Antibody Fv variants against the cellobiose-specific PTS IIB component from Clostridiaceae

Target sequence: MVNILLVCNAGMSTSILVEKMKKAAAEKGIEAKIWALSSVEAKKTKEEVDVVLVAPQLKFAAKDIQNSFKDKPLGVIDMRIYGTIDGVGALEQAVNLIK

Starting Fv: VH: EVQLVESGGGLVQPGGSLRLSCAASGFTIGDYYMNWVRQAPGKGLEWVGEIRSKQTNSTTHYAESVKGRFTISRDDSKNSLYLQMNSLKTEDTAVYYCARLQNGYIVENGKYDTKAPWGQGTTVTVSS VL: DIVMTQTPLSLSVTPGQPASISCKSSQSLLQAGANFLVNWVLQKPGQSPQRLIYEVSNRDSGVPDRFSGSGSGTDFTLKISRVEAEDVGVYYCMQWLRLTTFGQGTKLEIK

Predicted structure:
């Protein structure tokens, strides 16, 4: 089970991206929990997290978010992946950060 | 200072092959998308292809005009980008640039890197 | 492929006058509520291309504030408020949402 947290300021595009990532994970046989929180919610979460993906709109806050997840891989979602709502690409980005 | 330097251009006959190199300095090329862009004599810029960052699985993508004939690769240990050109045609005659067209986020220092260097270009002439 | 269509293809401007270059994409570039995947590139005579504007409207370092970019959806514009002699060259828009494509270029000359 891979716990993948997306950090975003709430929006329809992120919800769609999470659902596409879930579909990609199922198709690849990867057991994953994938969900999204705001930056405020992410700093308070008690959920187990293996990797953090930050939406491009929050790229300048990524270092601050990293402080709440000091021992966890964190990346900013590639702008093309986010802009095309590429669930496969986003999942691959998360998996590559763990390795 | 970030810098890109192309090499390997020259004169080649139609149907021939040529390999271009691009040496990067001042940044780690595997952290960014890297691109080949060409410009035929008296013409505009034409995107040739890309290799994506290691974080985005280093996938390669090509313009339709070169697909199946050209191959982009990256050697991270040499910080170098390559373009293998096969089955060359006269319409492939151009100056070839390597370029960083997209910004990148560097996790280690939390920096959004907005540099977009282009090389000086290397000339490929395909002629009988 | 997304086609980027520039108008005009050639522009002759008296120093101090404004200039405007239009770039239209064949498909909407509005994704995730943002049009941040459009750049403007300048190639001065005898030089390699250099980026001027990234993510629609952000000036690169060292680019004078007389340059501005705007747009959304399919319509993007580069404006120069007061053209100077050093601004001569060919201006390209480009998109990188779906692969990467350049416009045809707009040649700016001083008359």
């Amino acid at each position: 089970m891979v716990n993948i947290l997306l950090v975003c300021n709430a929006g329809m595009s992120t919800s769609i991206l999470v659902e596409k990532m879930k579909k990609a994970a199922a198709e690849k046989g990867i057991e994953a929990k994938i969900w999204a929180l705001s930056s405020v919610e992410a700093k308070k979460t008690k959920e187990e997290v293996d990797v953090v993906l930050v939406a491009p709109q929050l790229k300048f806050a990524a270092k601050d978010i990293q402080n709440s997840f000091k021992d966890k891989p964190l990346g900013v979602i590639d702008m093309r992946i986010y802009g095309t709502i590429d669930g496969v690409g986003a999942l691959e980005q998360a998996v590559n950060l763990i390795k | 200072e970030v810098q890109l330097v192309e090499s390997g251009g020259g004169l080649v006959q139609p149907g021939g092959s040529l390999r271009l190199s691009c040496a990067a300095s001042g940044f780690t090329i595997g952290d960014y998308y890297m691109n080949w862009v060409r410009q035929a004599p008296g013409k505009g810029l034409e995107w040739v292809g890309e290799i994506r960052s290691k974080q985005t699985n280093s996938t390669t993508h090509y313009a339709e005009s070169v697909k199946g004939r050209f191959t982009i690769s990256r050697d991270d240990s040499k910080n170098s980008l390559y373009l293998q050109m096969n089955s060359l045609k006269t319409e492939d005659t151009a100056v070839y640039y390597c370029a960083r067209l997209q910004n990148g986020y560097i996790v280690e220092n939390g920096k959004y890197d907005t540099k977009a260097p282009w090389g000086q270009g290397t000339t490929v002439t395909v002629s009988s | 492929d997304i086609v980027m269509t520039q108008t005009p293809l050639s522009l002759s401007v008296t120093p101090g006058q404004p200039a405007s270059i239009s770039c239209k994409s064949s498909q909407s570039l509005l994704q995730a509520g943002a049009n941040f995947l459009v750049n403007w590139v300048l190639q001065k005579p005898g030089q390699s291309p250099q980026r001027l504007i990234y993510e629609v409207s952000n000036r690169d370092s060292g680019v004078p504030d007389r340059f501005s970019g705007s747009g959304s959806g399919t319509d993007f514009t580069l404006k120069i408020s007061r053209v100077e002699a050093e601004d001569v060259g060919v201006y390209y828009c480009m998109q990188w949402l779906r692969l990467t494509t350049f416009g045809q270029g707009t040649k700016l000359e001083i008359k």

The site on this IIB component was mostly helical. It centered on target residues D78 to T84, where M79, I81 and Y82 surrounded the positively charged R80. It also took in the target helices carrying K59 to Q66 and E92 to L97, the strand from L74 to V76, and loop residues P56 and Q57. Numbering is sequential along each chain rather than by an antibody scheme. All structures and binding effects here came from prediction, not measurement.

Mutant 1. The starting Fv served as the first working design. Heavy-chain E50Q replaced a CDR-H2 glutamate that formed a salt bridge with target R80. In terms of predicted binding, the mutation was a large step backward from the working design. The mutant could not be placed reliably on the target, so its contacts were unknown. Glutamine is about the size of glutamate but neutral, which pointed to the lost charge as the cause.

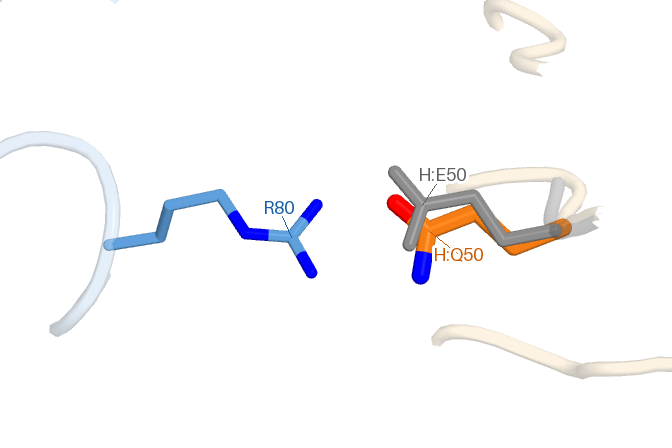
Heavy-chain E50Q laid onto the earlier design's pose, with the old side chain in gray, the new one in orange and target R80 in blue. Throughout, dashed lines are the polar contacts of just the one model drawn; a bond that most other predictions lack is treated as absent in the text.

Mutant 2. Heavy-chain Y33I was combined with light-chain A32R. In CDR-H1, Y33 had hydrogen-bonded to target D78 and rested against D78 and R80, while A32 in CDR-L1 had touched target Y82. The pair sharply lowered predicted affinity. No dependable model of the complex emerged. Isoleucine cannot supply the tyrosine's hydrogen bond, and arginine may have crowded the alanine's spot, but the two effects could not be separated.

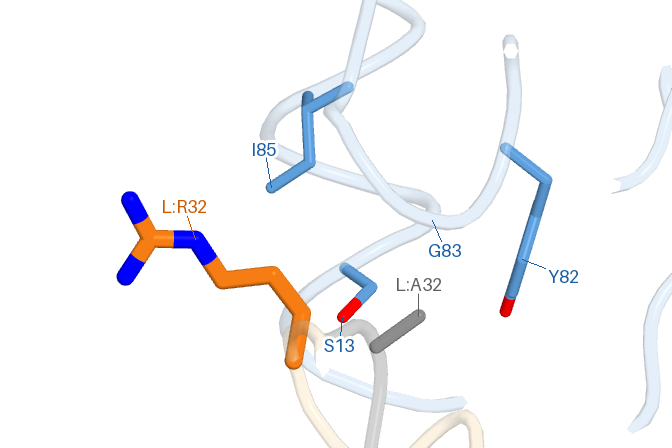
Light-chain A32R, with target S13, Y82, G83 and I85.

Mutant 3. Heavy-chain G110F changed a CDR-H3 glycine that had no consistent contact with the target. According to the prediction, this mutant bound far better than the working design, and it took over that role. The new ring lay against target A62, K63 and Q66. Elsewhere, heavy-chain R52 met target R80, and light-chain E55 lost its salt bridge to target K59. The gain probably came from covering a helix face that glycine could not reach.

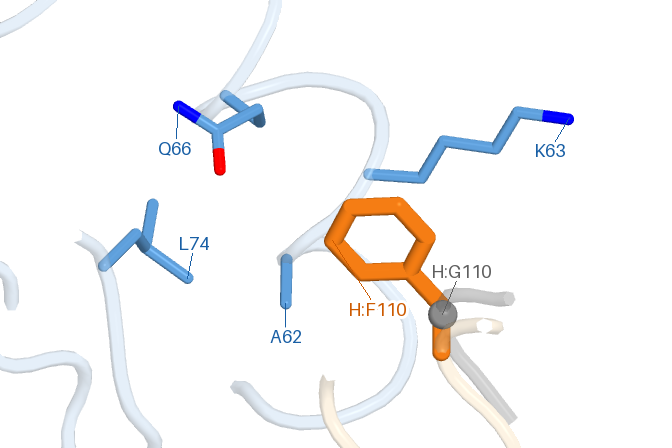
Heavy-chain G110F, with target A62, K63, Q66 and L74.

Mutant 4. Heavy-chain E50Q was made in the new working design, where E50 still paired with target R80. The computed affinity trailed that of the working design by a wide margin. Q50 made no lasting target contact, and heavy-chain N57 lost its hydrogen bond to target N96. A neutral amide apparently could not stand in for the carboxylate, even with heavy-chain F110 present.

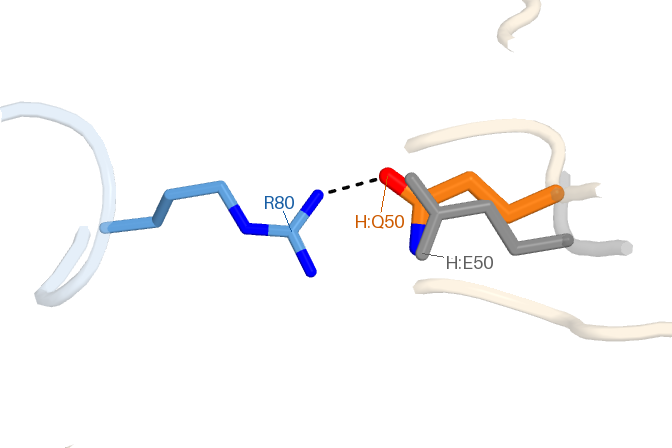
Heavy-chain E50Q, with target R80.

Mutant 5. Heavy-chain Y105W was paired with light-chain D60A. Y105 in CDR-H3 had hydrogen-bonded to the backbone of target K59 and lain against K59 and V76, whereas D60 in CDR-L2 had no regular target partner. When assessed computationally, the mutant badly underperformed the working design. Neither new residue held on to the target. Heavy-chain F110 shifted from target A62 and K63 to K59 and V76, and heavy-chain V107 left target L74, although the light-chain E55 salt bridge returned. The larger indole probably did not fit the tyrosine's place, but a contribution from D60A could not be excluded.

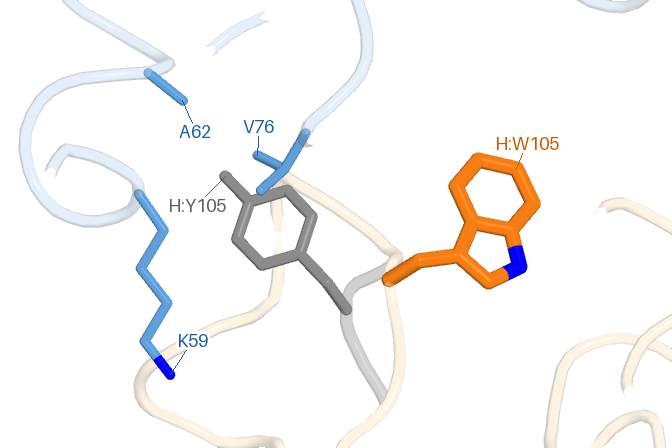
Heavy-chain Y105W, with target K59, A62 and V76.

Mutant 6. Light-chain T100D replaced a CDR-L3 threonine that only grazed target R80. Following this mutation, the Fv was predicted to bind about as strongly as before, and the threonine was retained. The aspartate formed a salt bridge with R80. Since heavy-chain E50 already paired with that arginine, a second acid may have earned only enough to offset the cost of shedding its water.

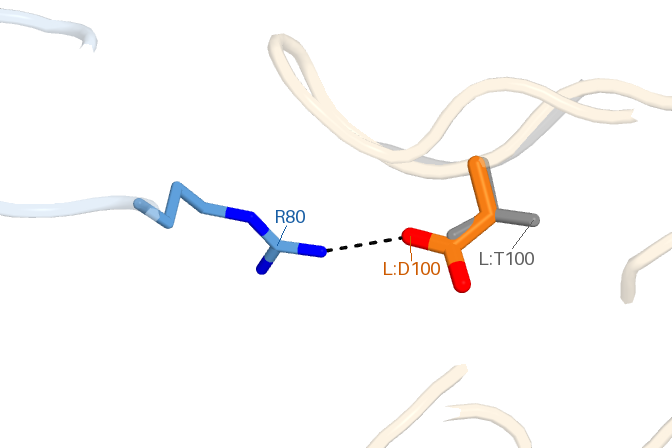
Light-chain T100D, with target R80.

Mutant 7. Heavy-chain Y112G changed a CDR-H3 tyrosine that sat against target K59 and F60. In terms of modelled binding, this was a major setback relative to the working design. Glycine kept neither contact, heavy-chain F110 lost target A62 and K63, and heavy-chain R52 came off target R80. New interactions elsewhere, including a hydrogen bond from light-chain T100 to target R80, did not compensate. The tyrosine likely both covered its own patch and supported the rest of the loop.

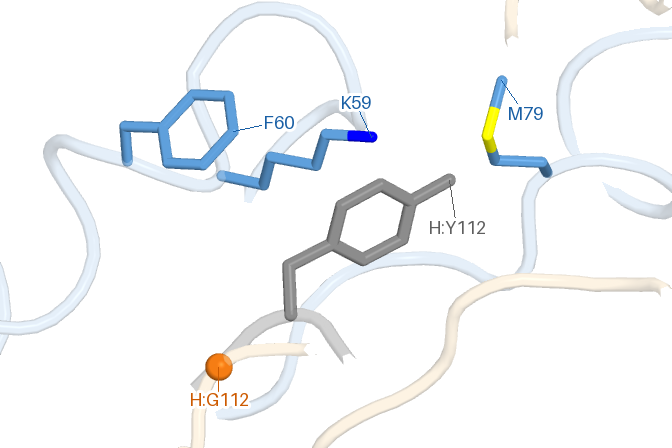
Heavy-chain Y112G, with target K59, F60 and M79.

Mutant 8. Light-chain L37Y replaced a CDR-L1 leucine that touched target M79 and R80. The mutation raised predicted affinity and joined the working design. The tyrosine lay against target M79 and G83 and hydrogen-bonded to the backbone of both. Light-chain R98 reached target T84 and heavy-chain Q55 bonded to the backbone of target V76, while heavy-chain R52 and light-chain W96 stopped packing against target R80. Tyrosine probably suited this spot because it kept the nonpolar contact while offering a hydroxyl to exposed backbone groups.

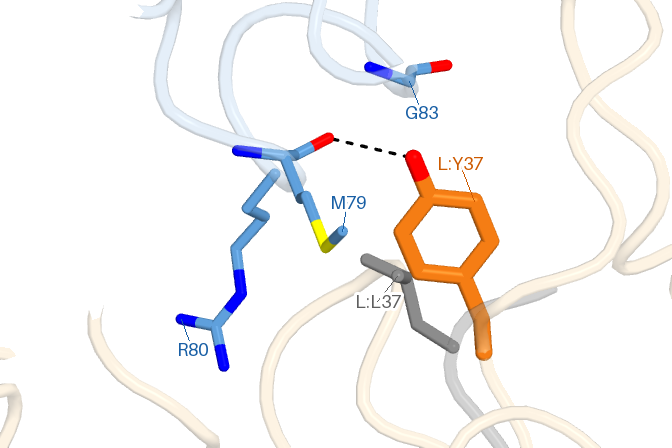
Light-chain L37Y, with target M79, R80 and G83.

Mutant 9. Heavy-chain T56L was combined with light-chain A34L. T56 in CDR-H2 had contacted target D78, I81 and Q93, and A34 in CDR-L1 had just brushed target Q57. The predicted affinity conferred by the pair exceeded that of the working design, and both were carried forward. L56 kept the same partners, while L34 settled against target Q57 and Y82. Heavy-chain Q55 traded its bond to target V76 for hydrogen bonds with target Q93 and N96 and contact with L97, and light-chain Y37 no longer leaned on target G83. Either leucine could have helped by burying more nonpolar surface, but neither was tested alone.

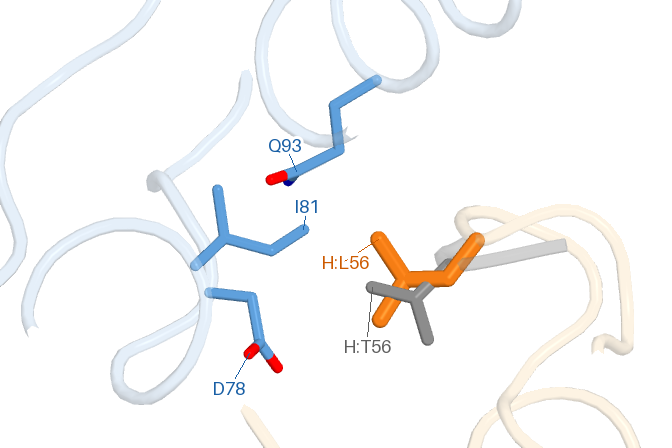
Heavy-chain T56L, with target D78, I81 and Q93.

Mutant 10. Heavy-chain F110G restored glycine where the ring had covered target A62, K63 and Q66. According to the prediction, the mutant bound worse than the working design. Only a marginal contact with K63 remained at this position, though heavy-chain Y105 picked up target A62. The reversal supported the inference that the ring's packing still mattered in this later background.

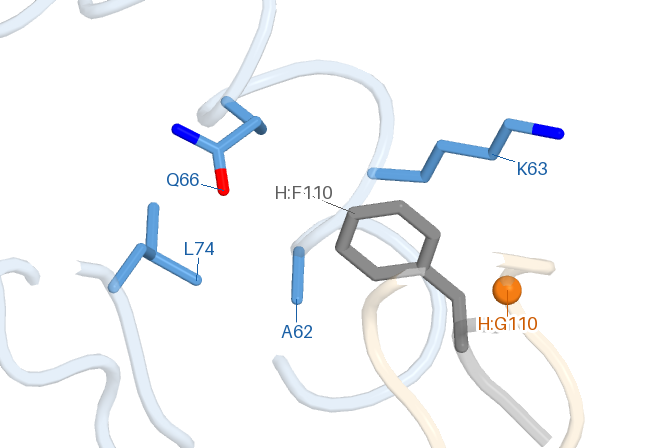
Heavy-chain F110G, with target A62, K63, Q66 and L74.

Mutant 11. Heavy-chain Y112I put a branched aliphatic residue in place of the tyrosine next to target K59 and F60. On assessment, its computed binding fell short of the working design's. Isoleucine touched the same residues, so the local contacts did not explain the drop. Heavy-chain V107 lost target L74, however, and heavy-chain Q55 lost its bond to the backbone of target Q93. A flat ring may have seated the Fv better.

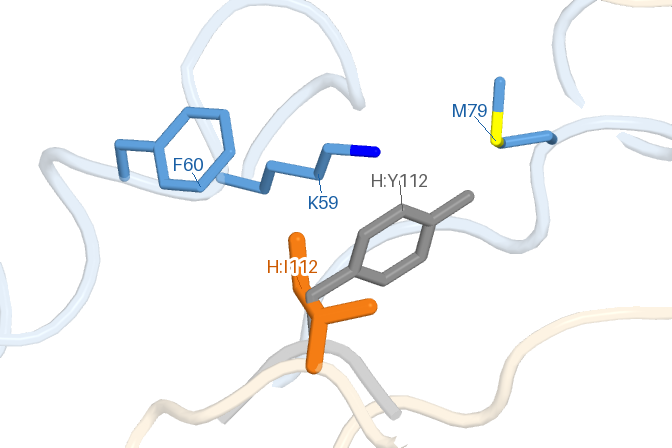
Heavy-chain Y112I, with target K59, F60 and M79.

Mutant 12. Heavy-chain F110W enlarged the ring that faced target A62, K63 and Q66. After this mutation, the Fv was expected to bind about as tightly as before, and the working design kept phenylalanine. Tryptophan retained those contacts and added target L74, which heavy-chain V107 gave up. The surface seemed to have room for either ring, with the extra bulk merely taking over a neighbor's contact.

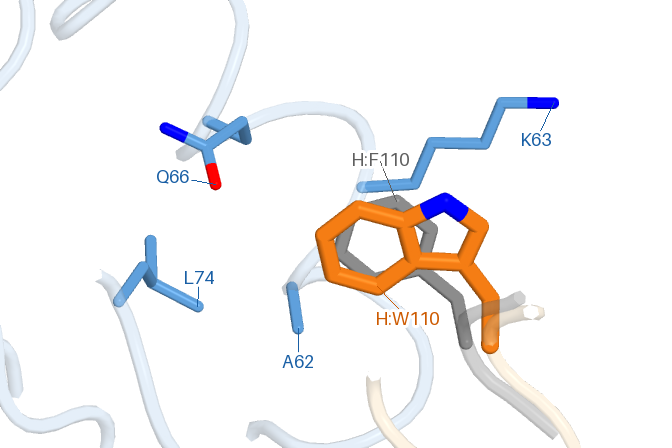
Heavy-chain F110W, with target A62, K63, Q66 and L74.

Mutant 13. Heavy-chain Y33E and Y112R were made together. Y33 had touched and hydrogen-bonded to target D78, and Y112 had rested on target K59 and F60. For predicted binding, the pair was a step backward from the working design. E33 formed a salt bridge with target R80 in place of its D78 contacts, while R112 found no stable partner. Heavy-chain Y105 also lost its bond to the backbone of target K59. Each new charge may have been unwelcome near a like charge on the target, D78 or K59, but the loss could not be assigned to either mutation.

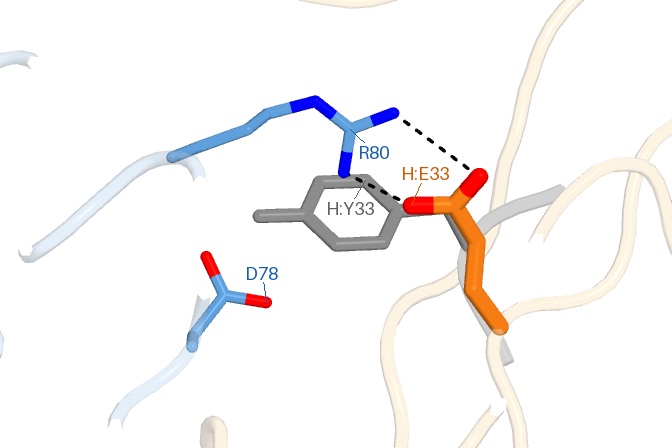
Heavy-chain Y33E, with target D78 and R80.

Mutant 14. Heavy-chain N57Q accompanied light-chain Y37W. N57 in CDR-H2 had hydrogen-bonded to target E92 and N96, and Y37 had lain against target M79 and bonded to its backbone. Together the mutations lowered modelled affinity. Heavy-chain Q57 kept only the N96 bond. W37 touched target M79, R80 and G83 without the backbone bond, and light-chain Q31 and R98 lost target G83 and T84, respectively. Broader packing apparently did not make up for the missing hydrogen bonds, though either mutation could have been responsible.

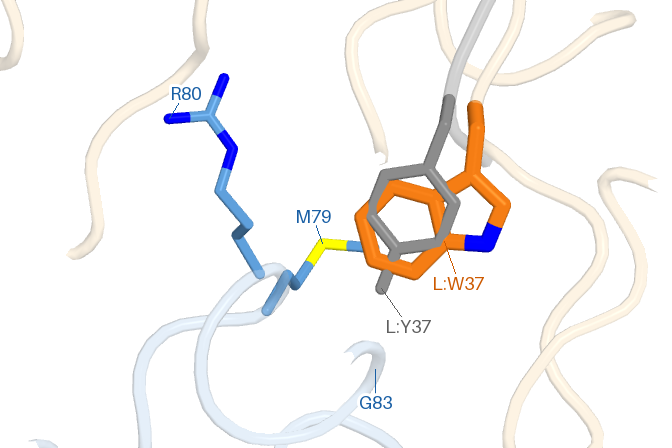
Light-chain Y37W, with target M79, R80 and G83.

Mutant 15. Heavy-chain L56A and F110Y were combined. L56 had contacted target D78, I81 and Q93, and F110 had contacted target A62, K63 and Q66. According to the prediction, this mutant bound far worse than the working design. A56 reached only D78, Y110 had no persistent target contact, and heavy-chain Q55 lost its hydrogen bonds with target Q93 and N96. Alanine was probably too short, and the added hydroxyl may have been awkward where phenylalanine and tryptophan both fitted. Their shares of the loss were not resolved.

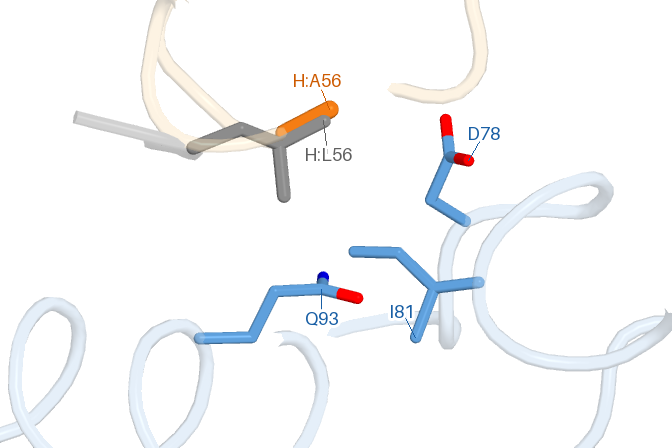
Heavy-chain L56A, with target D78, I81 and Q93.

The best design overall was mutant 9, which carried heavy-chain T56L and G110F with light-chain A34L and L37Y. It was predicted to bind far better than the starting Fv, and its interface was modelled with confidence.

Final Fv: VH: EVQLVESGGGLVQPGGSLRLSCAASGFTIGDYYMNWVRQAPGKGLEWVGEIRSKQLNSTTHYAESVKGRFTISRDDSKNSLYLQMNSLKTEDTAVYYCARLQNGYIVENFKYDTKAPWGQGTTVTVSS VL: DIVMTQTPLSLSVTPGQPASISCKSSQSLLQAGLNFYVNWVLQKPGQSPQRLIYEVSNRDSGVPDRFSGSGSGTDFTLKISRVEAEDVGVYYCMQWLRLTTFGQGTKLEIK

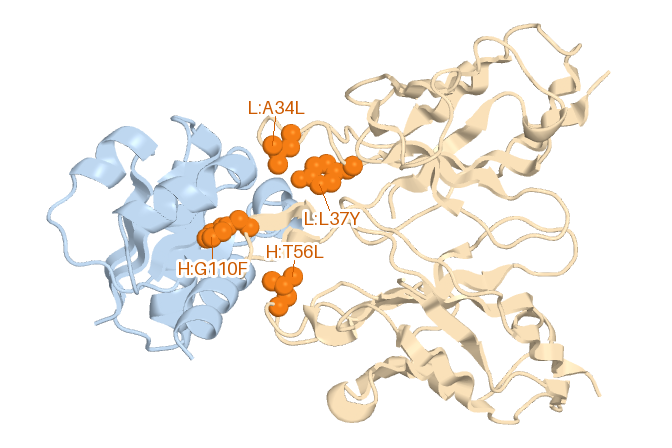
The whole final complex, with the target in pale blue, the Fv in pale orange and the side chains that differ from the start as orange spheres.

At the center of the site, the predictions favored an acid at heavy-chain 50 to pair with target R80, and a tyrosine at light-chain 37 to cover target M79 and bond to its backbone. Along the target helix from K59 to Q66 they favored aromatic rings: phenylalanine or tryptophan at heavy-chain 110 and tyrosine at heavy-chain 112. With support only from paired mutations, they also favored tyrosines at heavy-chain 33 and 105, asparagine at heavy-chain 57, and leucines at heavy-chain 56 and light-chain 34.

The predictions argued against neutralizing heavy-chain E50 or removing the rings at heavy-chain 110 and 112. Less certainly, they disfavored exchanging interface tyrosines for charged residues or tryptophan. A second acid beside target R80 brought no predicted benefit.